The target is a TetR family transcriptional regulator from Staphylococcus.

Target sequence: MDQTAFTDSRVTKTINRIHDGMVNLLKTKAYNDITVKDICEKSQISRTTFYTHYKTKDDFIYSYLNTLLKEAKKKFLKSETLTQAIFLKKVIYFWLSEGQLILMLLGDESAYKLHQVIKKSLQQRIEINVVPVLNTKMLTTKEKYFLLIFMSNAIIGVLQDWVKRGYKESPKEVAEIMNKIFENAFR

Starting minibinder: SEKDRQAREKKLELLPGILIALAYLPPNEDTRILVRYLSDIFNNEEESPAEVLERSEREFDEYEGIDPDIRKWFRNVVRQLSEKVEEVNQ

Structure prediction before any mutation:
């Protein structure tokens, strides 16, 4: 067995413990009320172990989100179908299964600083990767800006509401509803 | 022409899925290069998707540092767009 592989497994185990501890804590505490002490106790790790990897609980969340986005990229770039309803369903299932912590934080009113960071990250990706593919030759700079703000807030707002309602609709239902709204809005 | 309008409509069937996937790409220079080819397909109709793919393959030799999964994804996307356009001729 590779010594490096064993070390990576230990780090992955710590990340998973912190993740599970935070998910558990968020069931009963607002994010702003959760301390690193709380996380360490729930995760059964020392404060020294936590601070070896992260300066703050926010740093853990940003690192975790970054890892999720890399894994999502790998998964979604391998998808053979581009049909919107099927693909969007896969995206929503990924976030439910792997991104539960991020979704819970989006629905936590006390985590507004994290919401703004997540939204700005989404805005950057939309501005650079998405907007140029849309027929933007016909849009002014100001109109492109409004499109960016609209898209980012709509995505985050729909996710926040869905989380706050306890994931009432299945990923399949959400994907189908959003696809229908998009199709009908542009008829 | 009617065929041009139908081809545009067929390409648009895939656009939402393409946009969702693009949101997961890192916002870096390599991605910006691929996005320009996709913009050519959707916003500049002088080249077919197949012609854009052929041009991209000739021009991409210098991007060996680009994530091979991103390059493979791009080829698959443009192939599917080309197949959609060919449905108009049936």
């Amino acid at each position: 067995m590779d010594q490096t592989a064993f070390t990576d497994s230990r780090v992955t185990k710590t990340i998973n413990r912190i993740h599970d501890g935070m998910v558990n804590l968020l069931k009963t505490k607002a994010y702003n009320d959760i301390t690193v002490k709380d996380i360490c106790e729930k995760s059964q790790i020392s404060r020294t172990t936590f601070y070896t990897h992260y300066k703050t609980k926010d740093d853990f969340i940003y690192s975790y989100l970054n890892t999720l986005l890399k894994e999502a990229k790998k998964k979604f770039l391998k998808s053979e179908t581009l049909t919107q309803a099927i693909f969007l369903k896969k995206v929503i299932y990924f976030w439910l299964s792997e991104g539960q912590l991020i979704l819970m934080l989006l629905g936590d009113e006390s985590a507004y600083k994290l919401h703004q960071v997540i939204k700005k990250s989404l805005q950057q990706r939309i501005e650079i990767n998405v907007v140029p593919v849309l027929n933007t030759k016909m849009l002014t700079t100001k109109e492109k800006y409004f499109l960016l703000i609209f898209m980012s807030n709509a995505i985050i707002g729909v996710l926040q509401d869905w989380v706050k309602r306890g994931y009432k609709e299945s990923p399949k239902e959400v994907a189908e509803i959003m696809n229908k709204i998009f199709e009908n809005a542009f008829r | 022409s009617e065929k041009d309008r139908q081809a545009r409509e067929k390409k648009l069937e895939l656009l939402p899925g393409i946009l969702i996937a693009l949101a997961y790409l890192p916002p870096n220079e390599d991605t910006r290069i691929l996005v320009r080819y996709l913009s050519d397909i959707f916003n500049n109709e002088e080249e077919s998707p197949a012609e854009v793919l052929e041009r991209s393959e000739r021009e991409f030799d210098e991007y060996e540092g680009i994530d091979p999964d991103i390059r493979k994804w791009f080829r698959n996307v443009v192939r599917q767009l080309s197949e959609k356009v060919e449905e108009v001729n049936q």

Nothing here has been measured: every structure and every outcome is a computed prediction.

## Step 1: L25H and F42I

What happens when the binder takes L25H and F42I? Its loop residue L25 lies against the target's K73 and L77 and makes backbone hydrogen bonds to R125 and N129, while F42, in helix 2, touches target V133.

The variant is a far poorer predicted binder, with no reliable pose, so the starting design remains the incumbent, the best so far. Either substitution could have spoiled a hydrophobic contact.

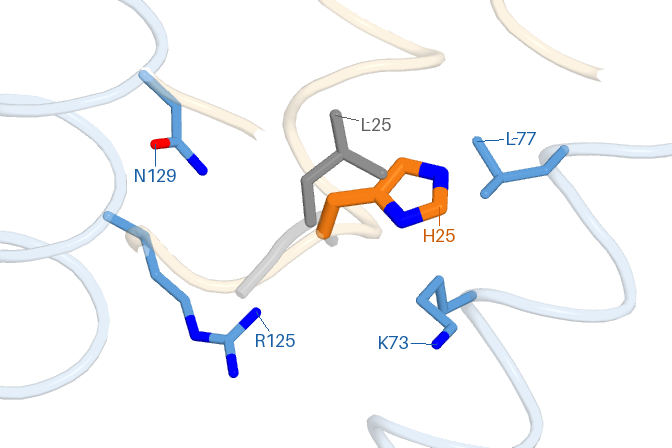
L25H laid onto the incumbent's pose, with the old side chain gray, the new one orange, and target K73, L77, R125 and N129 blue. The close-ups each come from a single predicted structure, whose polar contacts are dashed; the text counts only contacts that most of the models share.

## Step 2: P27E

How does the same loop respond to P27E? The proline rests on target Q124, R125 and I128.

The result is a much poorer predicted binder. Glutamate keeps those neighbors and adds a hydrogen bond to the R125 backbone, but binder R32 loses target I128. Proline's rigidity may matter more than an extra bond.

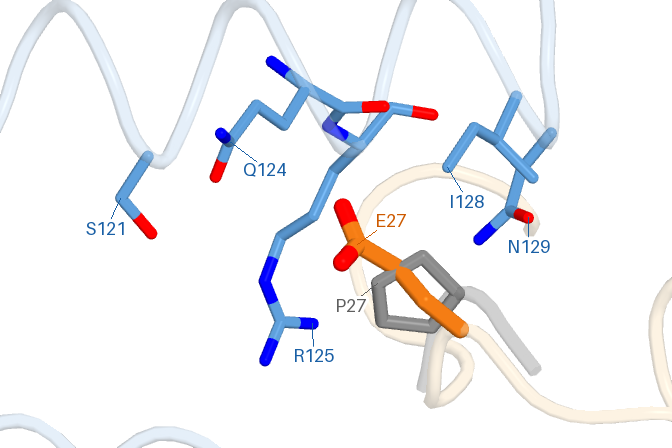
P27E beside target Q124, R125 and I128.

## Step 3: Y24F

What does removing a hydroxyl with Y24F do? Y24, at the end of helix 1, sits among target L69, A72, F76, V91 and W95, hydrogen bonding to W95 and, through the backbone, to R125.

It yields a better predicted binder and a new incumbent. F24 gives up L69 and the W95 hydrogen bond but keeps the rest. This largely nonpolar pocket may prefer a ring shorter than tyrosine's side chain.

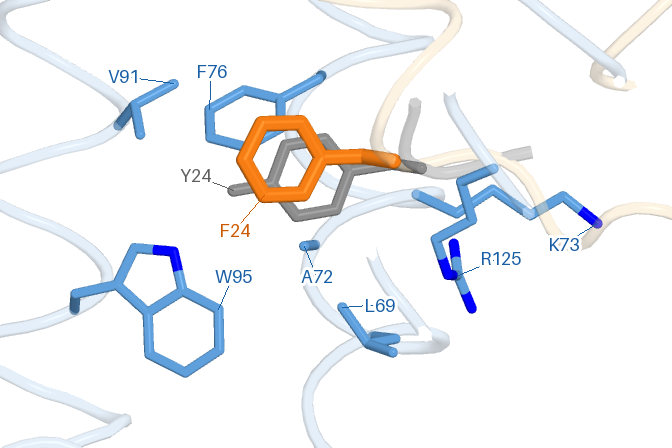
Y24F among target L69, A72, F76, V91 and W95.

## Step 4: A23E and Q80F

What comes of pairing A23E with Q80F? A23, in helix 1, only grazes target R125 and V130. Q80, in helix 4, touches target L82 and hydrogen bonds to the E80 backbone.

This is a far poorer predicted binder. E23 makes a backbone hydrogen bond to R125, but F80 loses the bond to E80. Binder L14 and I18 also leave L82, and L25 leaves target K73. A charge near nonpolar residues, the lost bond, or both could be responsible.

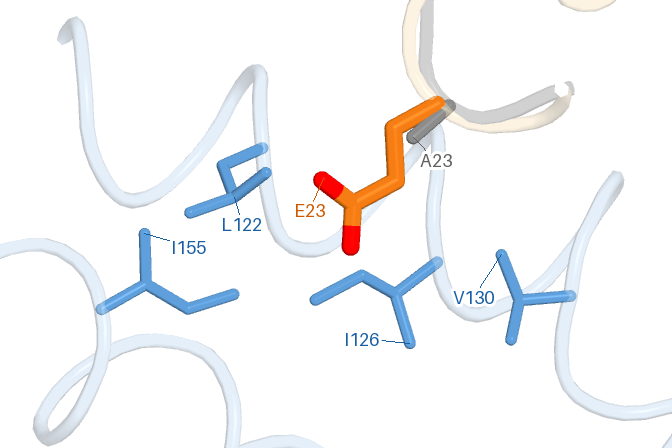
A23E near target L122, I126, V130 and I155.

## Step 5: F24H and E57L

How do F24H and E57L fare together? F24 contacts target A72, F76, V91 and W95, while E57, in helix 3, has no lasting contact with the target.

They make a better predicted binder, and both are carried forward. H24 restores the hydrogen bond to W95 and cedes V91 to binder I20, while binder I18 and L22 lose target L82 and V133, respectively. A compact ring that can hydrogen bond plausibly suits the pocket, though E57L may contribute.

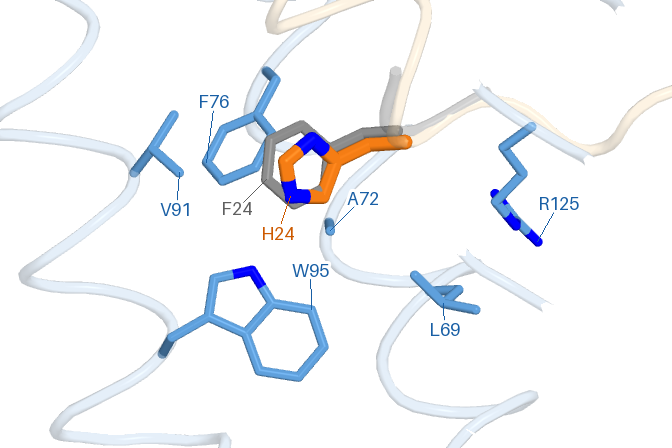
F24H with target A72, F76, V91 and W95.

## Step 6: P16T, A21L and L25Q

What if P16T, A21L and L25Q arrive at once? In helix 1, P16 touches target Q84 and A21 touches F87. Binder L25 still lies against K73 and L77.

A much poorer predicted binder results, and it cannot be placed with confidence. Both variants that put a polar residue at 25 fare badly, which hints that leucine matters, but neither changes it alone.

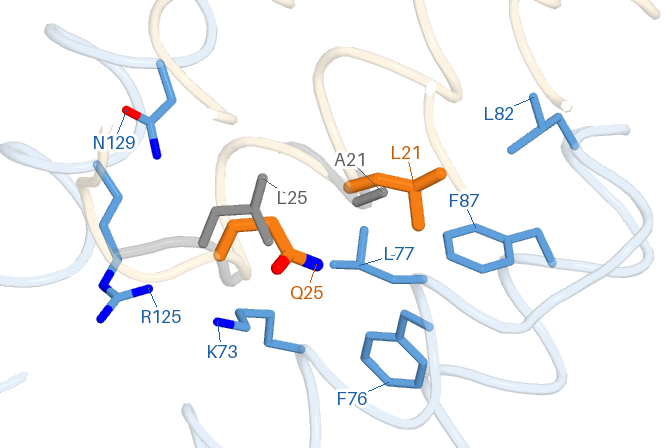
L25Q and A21L laid onto the incumbent's pose, near target K73, L77 and F87.

## Step 7: W73F

Does ring size matter in W73F? This helix 4 tryptophan leans on target L77 and L82.

The variant is about as good a predicted binder, and the incumbent stays. F73 reaches both leucines, although binder V77 and Q80 slip off L82. A smaller aromatic ring seems sufficient.

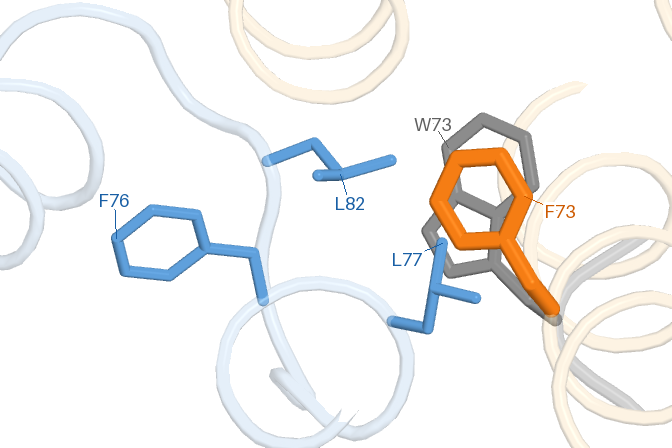
W73F beside target F76, L77 and L82.

## Step 8: I20V, A21T and L38H

Where do I20V, A21T and L38H lead? I20 nestles against target F87, L88 and V91, A21 shares F87, and L38, in helix 2, meets target V133.

They give a far poorer predicted binder with no dependable pose. Shortening one nonpolar side chain and making two others polar probably erodes the packing, though their effects cannot be separated.

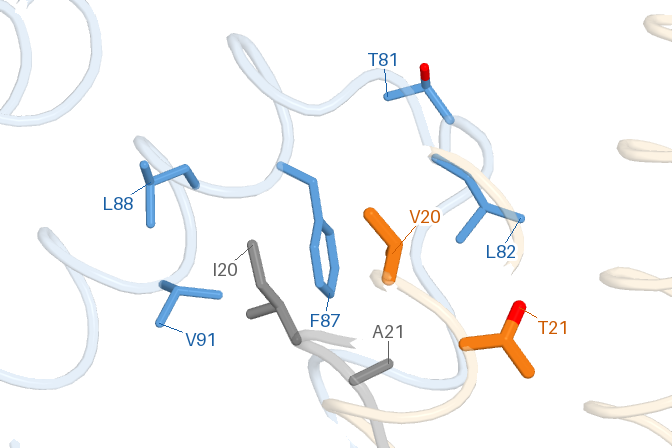
I20V and A21T laid onto the incumbent's pose, by target F87, L88 and V91.

## Step 9: L38F and D67S

What about L38F with D67S? L38 touches target V133, and the binder's loop residue D67 forms a salt bridge with target K73.

The pair makes a much poorer predicted binder, whose position on the target is uncertain. Phenylalanine may be too bulky beside V133, and serine cannot form the salt bridge. Either could account for the result.

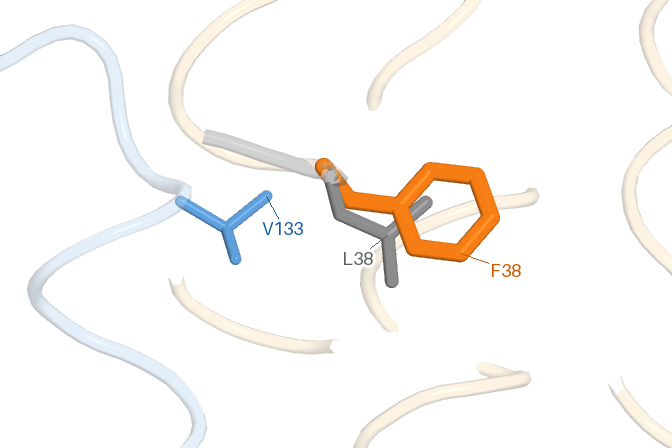
L38F laid onto the incumbent's pose, next to target V133.

## Step 10: L22Q, P27L and W73I

How does the binder take L22Q, P27L and W73I? L22, in helix 1, contacts target N129 and makes a backbone hydrogen bond to it. P27 rests on target I128, and W73 on L77 and L82.

It becomes a far poorer predicted binder, without a trustworthy pose. Losing proline is a reasonable suspect given step 2, but the other substitutions also remove nonpolar surface.

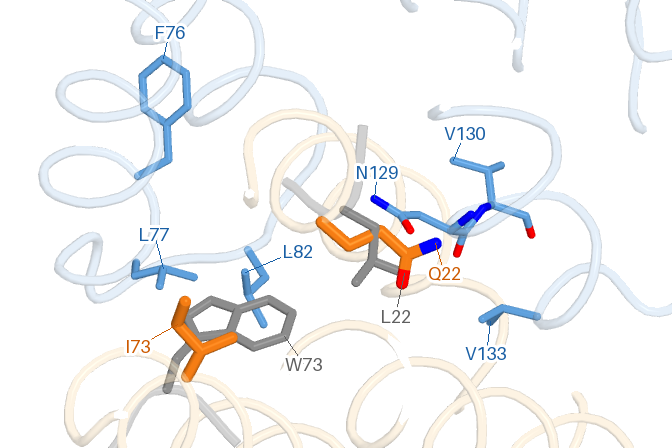
L22Q and W73I laid onto the incumbent's pose, with target L77, L82, N129 and V133.

## Step 11: A21V, H24F and V78I

What follows from A21V, H24F and V78I? A21 touches target F87, H24 sits against A72, F76 and W95, and V78, in helix 4, makes no consistent target contact.

The design is neither a better nor a poorer predicted binder, so the incumbent holds. V21 keeps F87, while F24 trades the W95 hydrogen bond for contact with target L69 and V91. Packing may offset the missing bond, or the other substitutions may mask a cost.

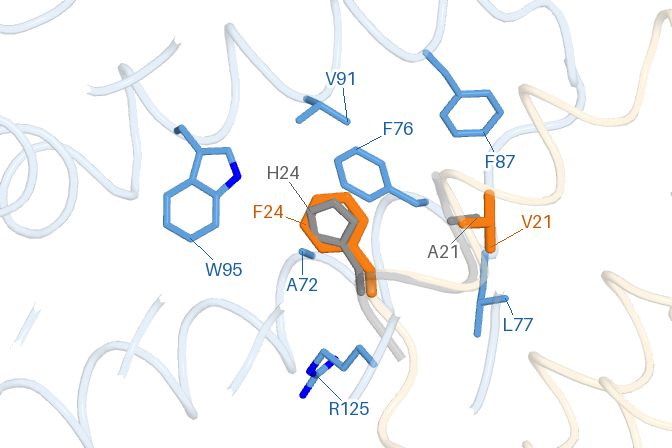
H24F and A21V among target A72, F76, F87, V91 and W95.

## Step 12: L14F, L19A and S39D

What do L14F, L19A and S39D change? In helix 1, L14 meets target L82, and L19 covers V130, V133 and L134. S39, in helix 2, hydrogen bonds to the backbone of target P132.

The variant is a comparable predicted binder and is not kept. F14 moves to target T83 and A19 merely brushes V130, but D39 touches P132 and forms a salt bridge with target K137. Binder L15 and D69 pick up target L134 and L77, respectively. These gains may compensate for the shortened side chain.

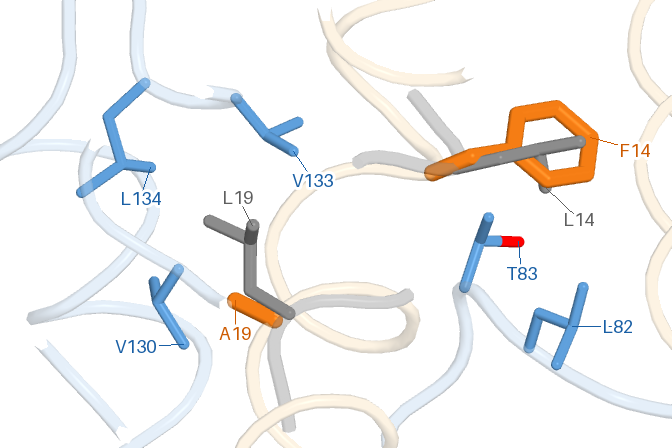
L19A and L14F with target L82, T83, V130, V133 and L134.

## Step 13: I20E

What happens with a charge at position 20, through I20E? The isoleucine contacts target F87, L88 and V91.

This substitution alone gives a far poorer predicted binder, with no convincing pose. The likely cause is the cost of burying a carboxylate among hydrophobic side chains.

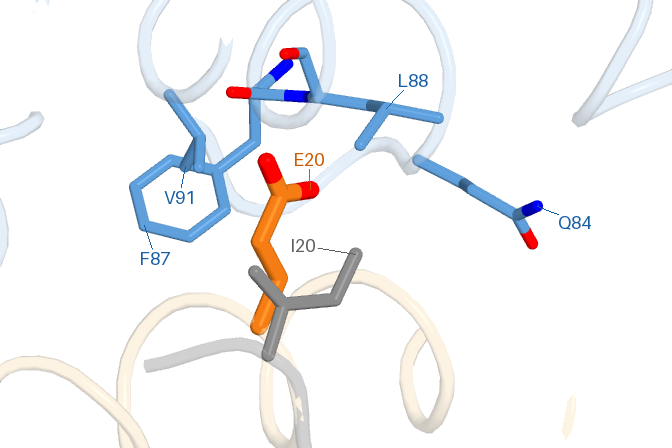
I20E laid onto the incumbent's pose, facing target F87, L88 and V91.

## Step 14: K11M, G17Y and A23L

How does helix 1 respond to K11M, G17Y and A23L? K11 has no regular target contact, G17 skims target L82 and F87, and A23 scarcely reaches R125 and V130.

Together they produce a better predicted binder, which becomes the incumbent. Y17 spreads over target L82, T83, Q84 and F87, hydrogen bonding to N179 and the Q84 backbone. L23 fits against target I126 and V130, with a backbone hydrogen bond to R125, while M11 stays out of contact. Filling spare room probably helps, but this step cannot say which substitution counts.

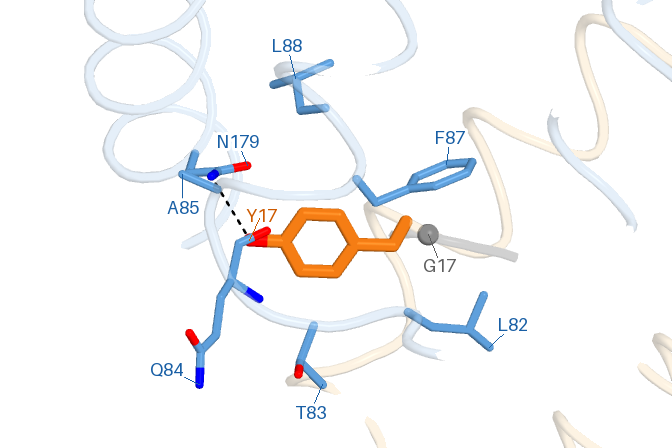
G17Y beside target L82, T83, Q84, F87 and N179.

## Step 15: P16V and D69K

What is the effect of P16V with D69K? In the incumbent, P16 touches target F186, and D69, in helix 4, touches target L77.

The outcome is a poorer predicted binder. V16 adds contacts with target Q84 and F182, while K69 only grazes K74, L77 and K78, and binder A21 loses F87. Repulsion from those target lysines, or the loss of proline's constraint, may outweigh the added packing.

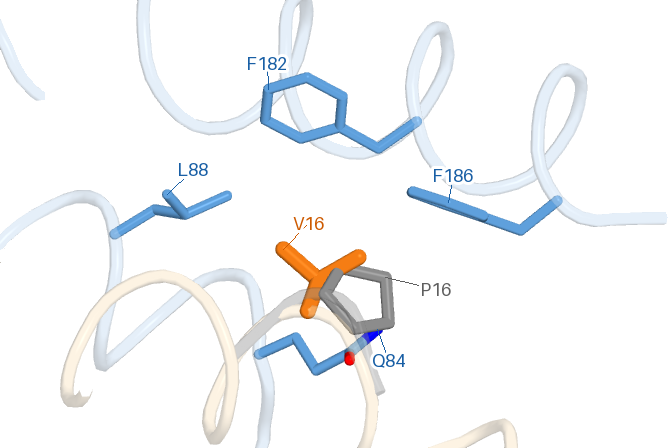
P16V near target Q84, F182 and F186.

## Step 16: Y17G and D67E

What if Y17G restores glycine, alongside D67E? Y17 lies across target L82, T83, Q84 and F87 and bonds to N179, while D67 pairs with target K73.

The variant is much the same as a predicted binder, and the incumbent is retained. E67 preserves the salt bridge, but G17 makes almost no contact, so the contacts do not explain the tie. Unless D67E compensates, the gain in step 14 may owe more to A23L or K11M.

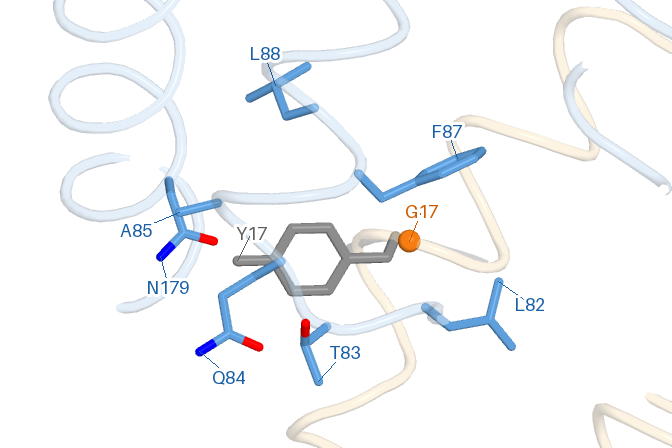
Y17G with target L82, T83, Q84, F87 and N179.

## Step 17: H24F and T31V

How does H24F do when paired with T31V? H24 contacts target A72 and F76 and hydrogen bonds to W95. T31, in helix 2, hardly reaches target N129.

Here the result is a poorer predicted binder. F24 gains V91 and a backbone hydrogen bond to R125 but loses the bond to W95, and V31 remains marginal. With step 5, this suggests a preference for histidine, although T31V could share the blame.

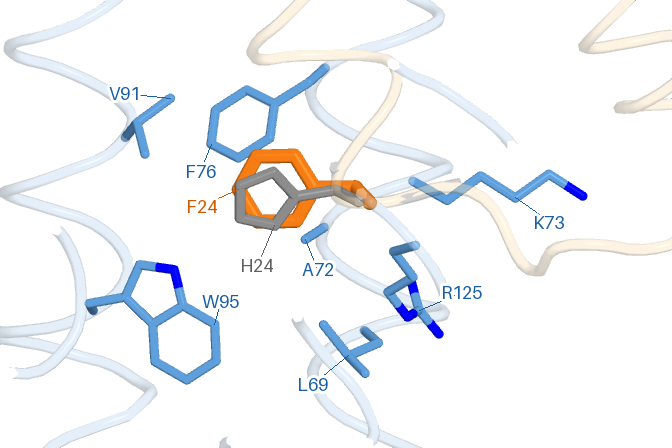
H24F among target A72, F76, V91, W95 and R125.

## Step 18: H24F, L38R and V77W

What do H24F, L38R and V77W do in combination? H24 occupies the target's W95 pocket, L38 meets V133, and V77, in helix 4, just brushes target L82.

They make a far poorer predicted binder that lacks a reliable pose. H24F had milder outcomes in other company, so suspicion falls on arginine's charge beside V133 or tryptophan's bulk.

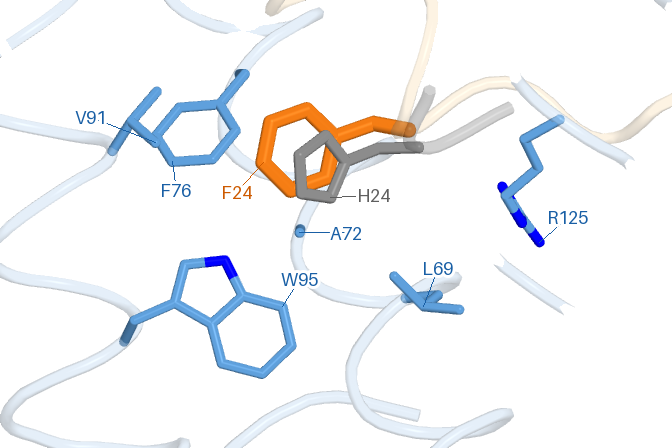
H24F with target L69, A72, F76, V91 and W95.

## The overall best design

The incumbent from step 14 is the overall best, and a far better predicted binder than the start. It carries K11M, G17Y, A23L, Y24H and E57L.

Final sequence: SEKDRQAREKMLELLPYILIALLHLPPNEDTRILVRYLSDIFNNEEESPAEVLERSLREFDEYEGIDPDIRKWFRNVVRQLSEKVEEVNQ

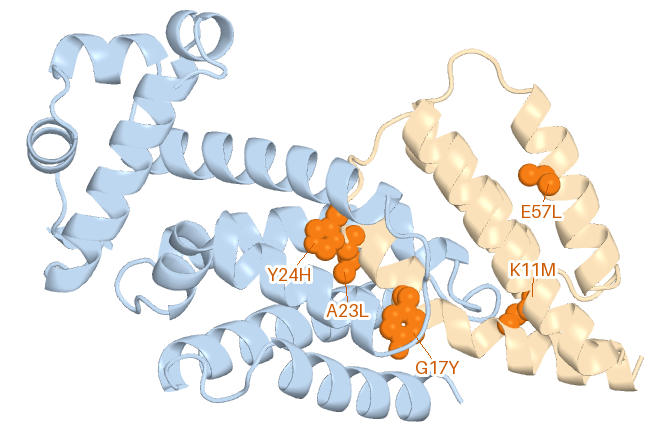
The final complex, with the target pale blue, the binder pale orange, and side chains that differ from the start as orange spheres.

## What this target wants

The predictions favor a mostly hydrophobic interface carried by binder helix 1 and the loop after it. The clearest evidence is for a nonpolar residue at 20, against target F87 and V91, and proline at 27, against target I128. Glutamate at either position is very costly by itself. Position 24 favors a compact ring, probably best a histidine that can hydrogen bond to target W95.

Less directly, the combined substitutions point to leucine at binder positions 23, 25 and 38, facing target I126 and V130, K73 and L77, and V133, respectively. They also support an acidic residue at 67, opposite target K73. Binder position 73 accepts tryptophan or phenylalanine, and positions 17 and 19 appear more forgiving than their contacts suggest.

The predictions argue against putting charged or polar side chains into the nonpolar patches, removing the loop proline and, more tentatively, placing lysine near the target's K74 and K78.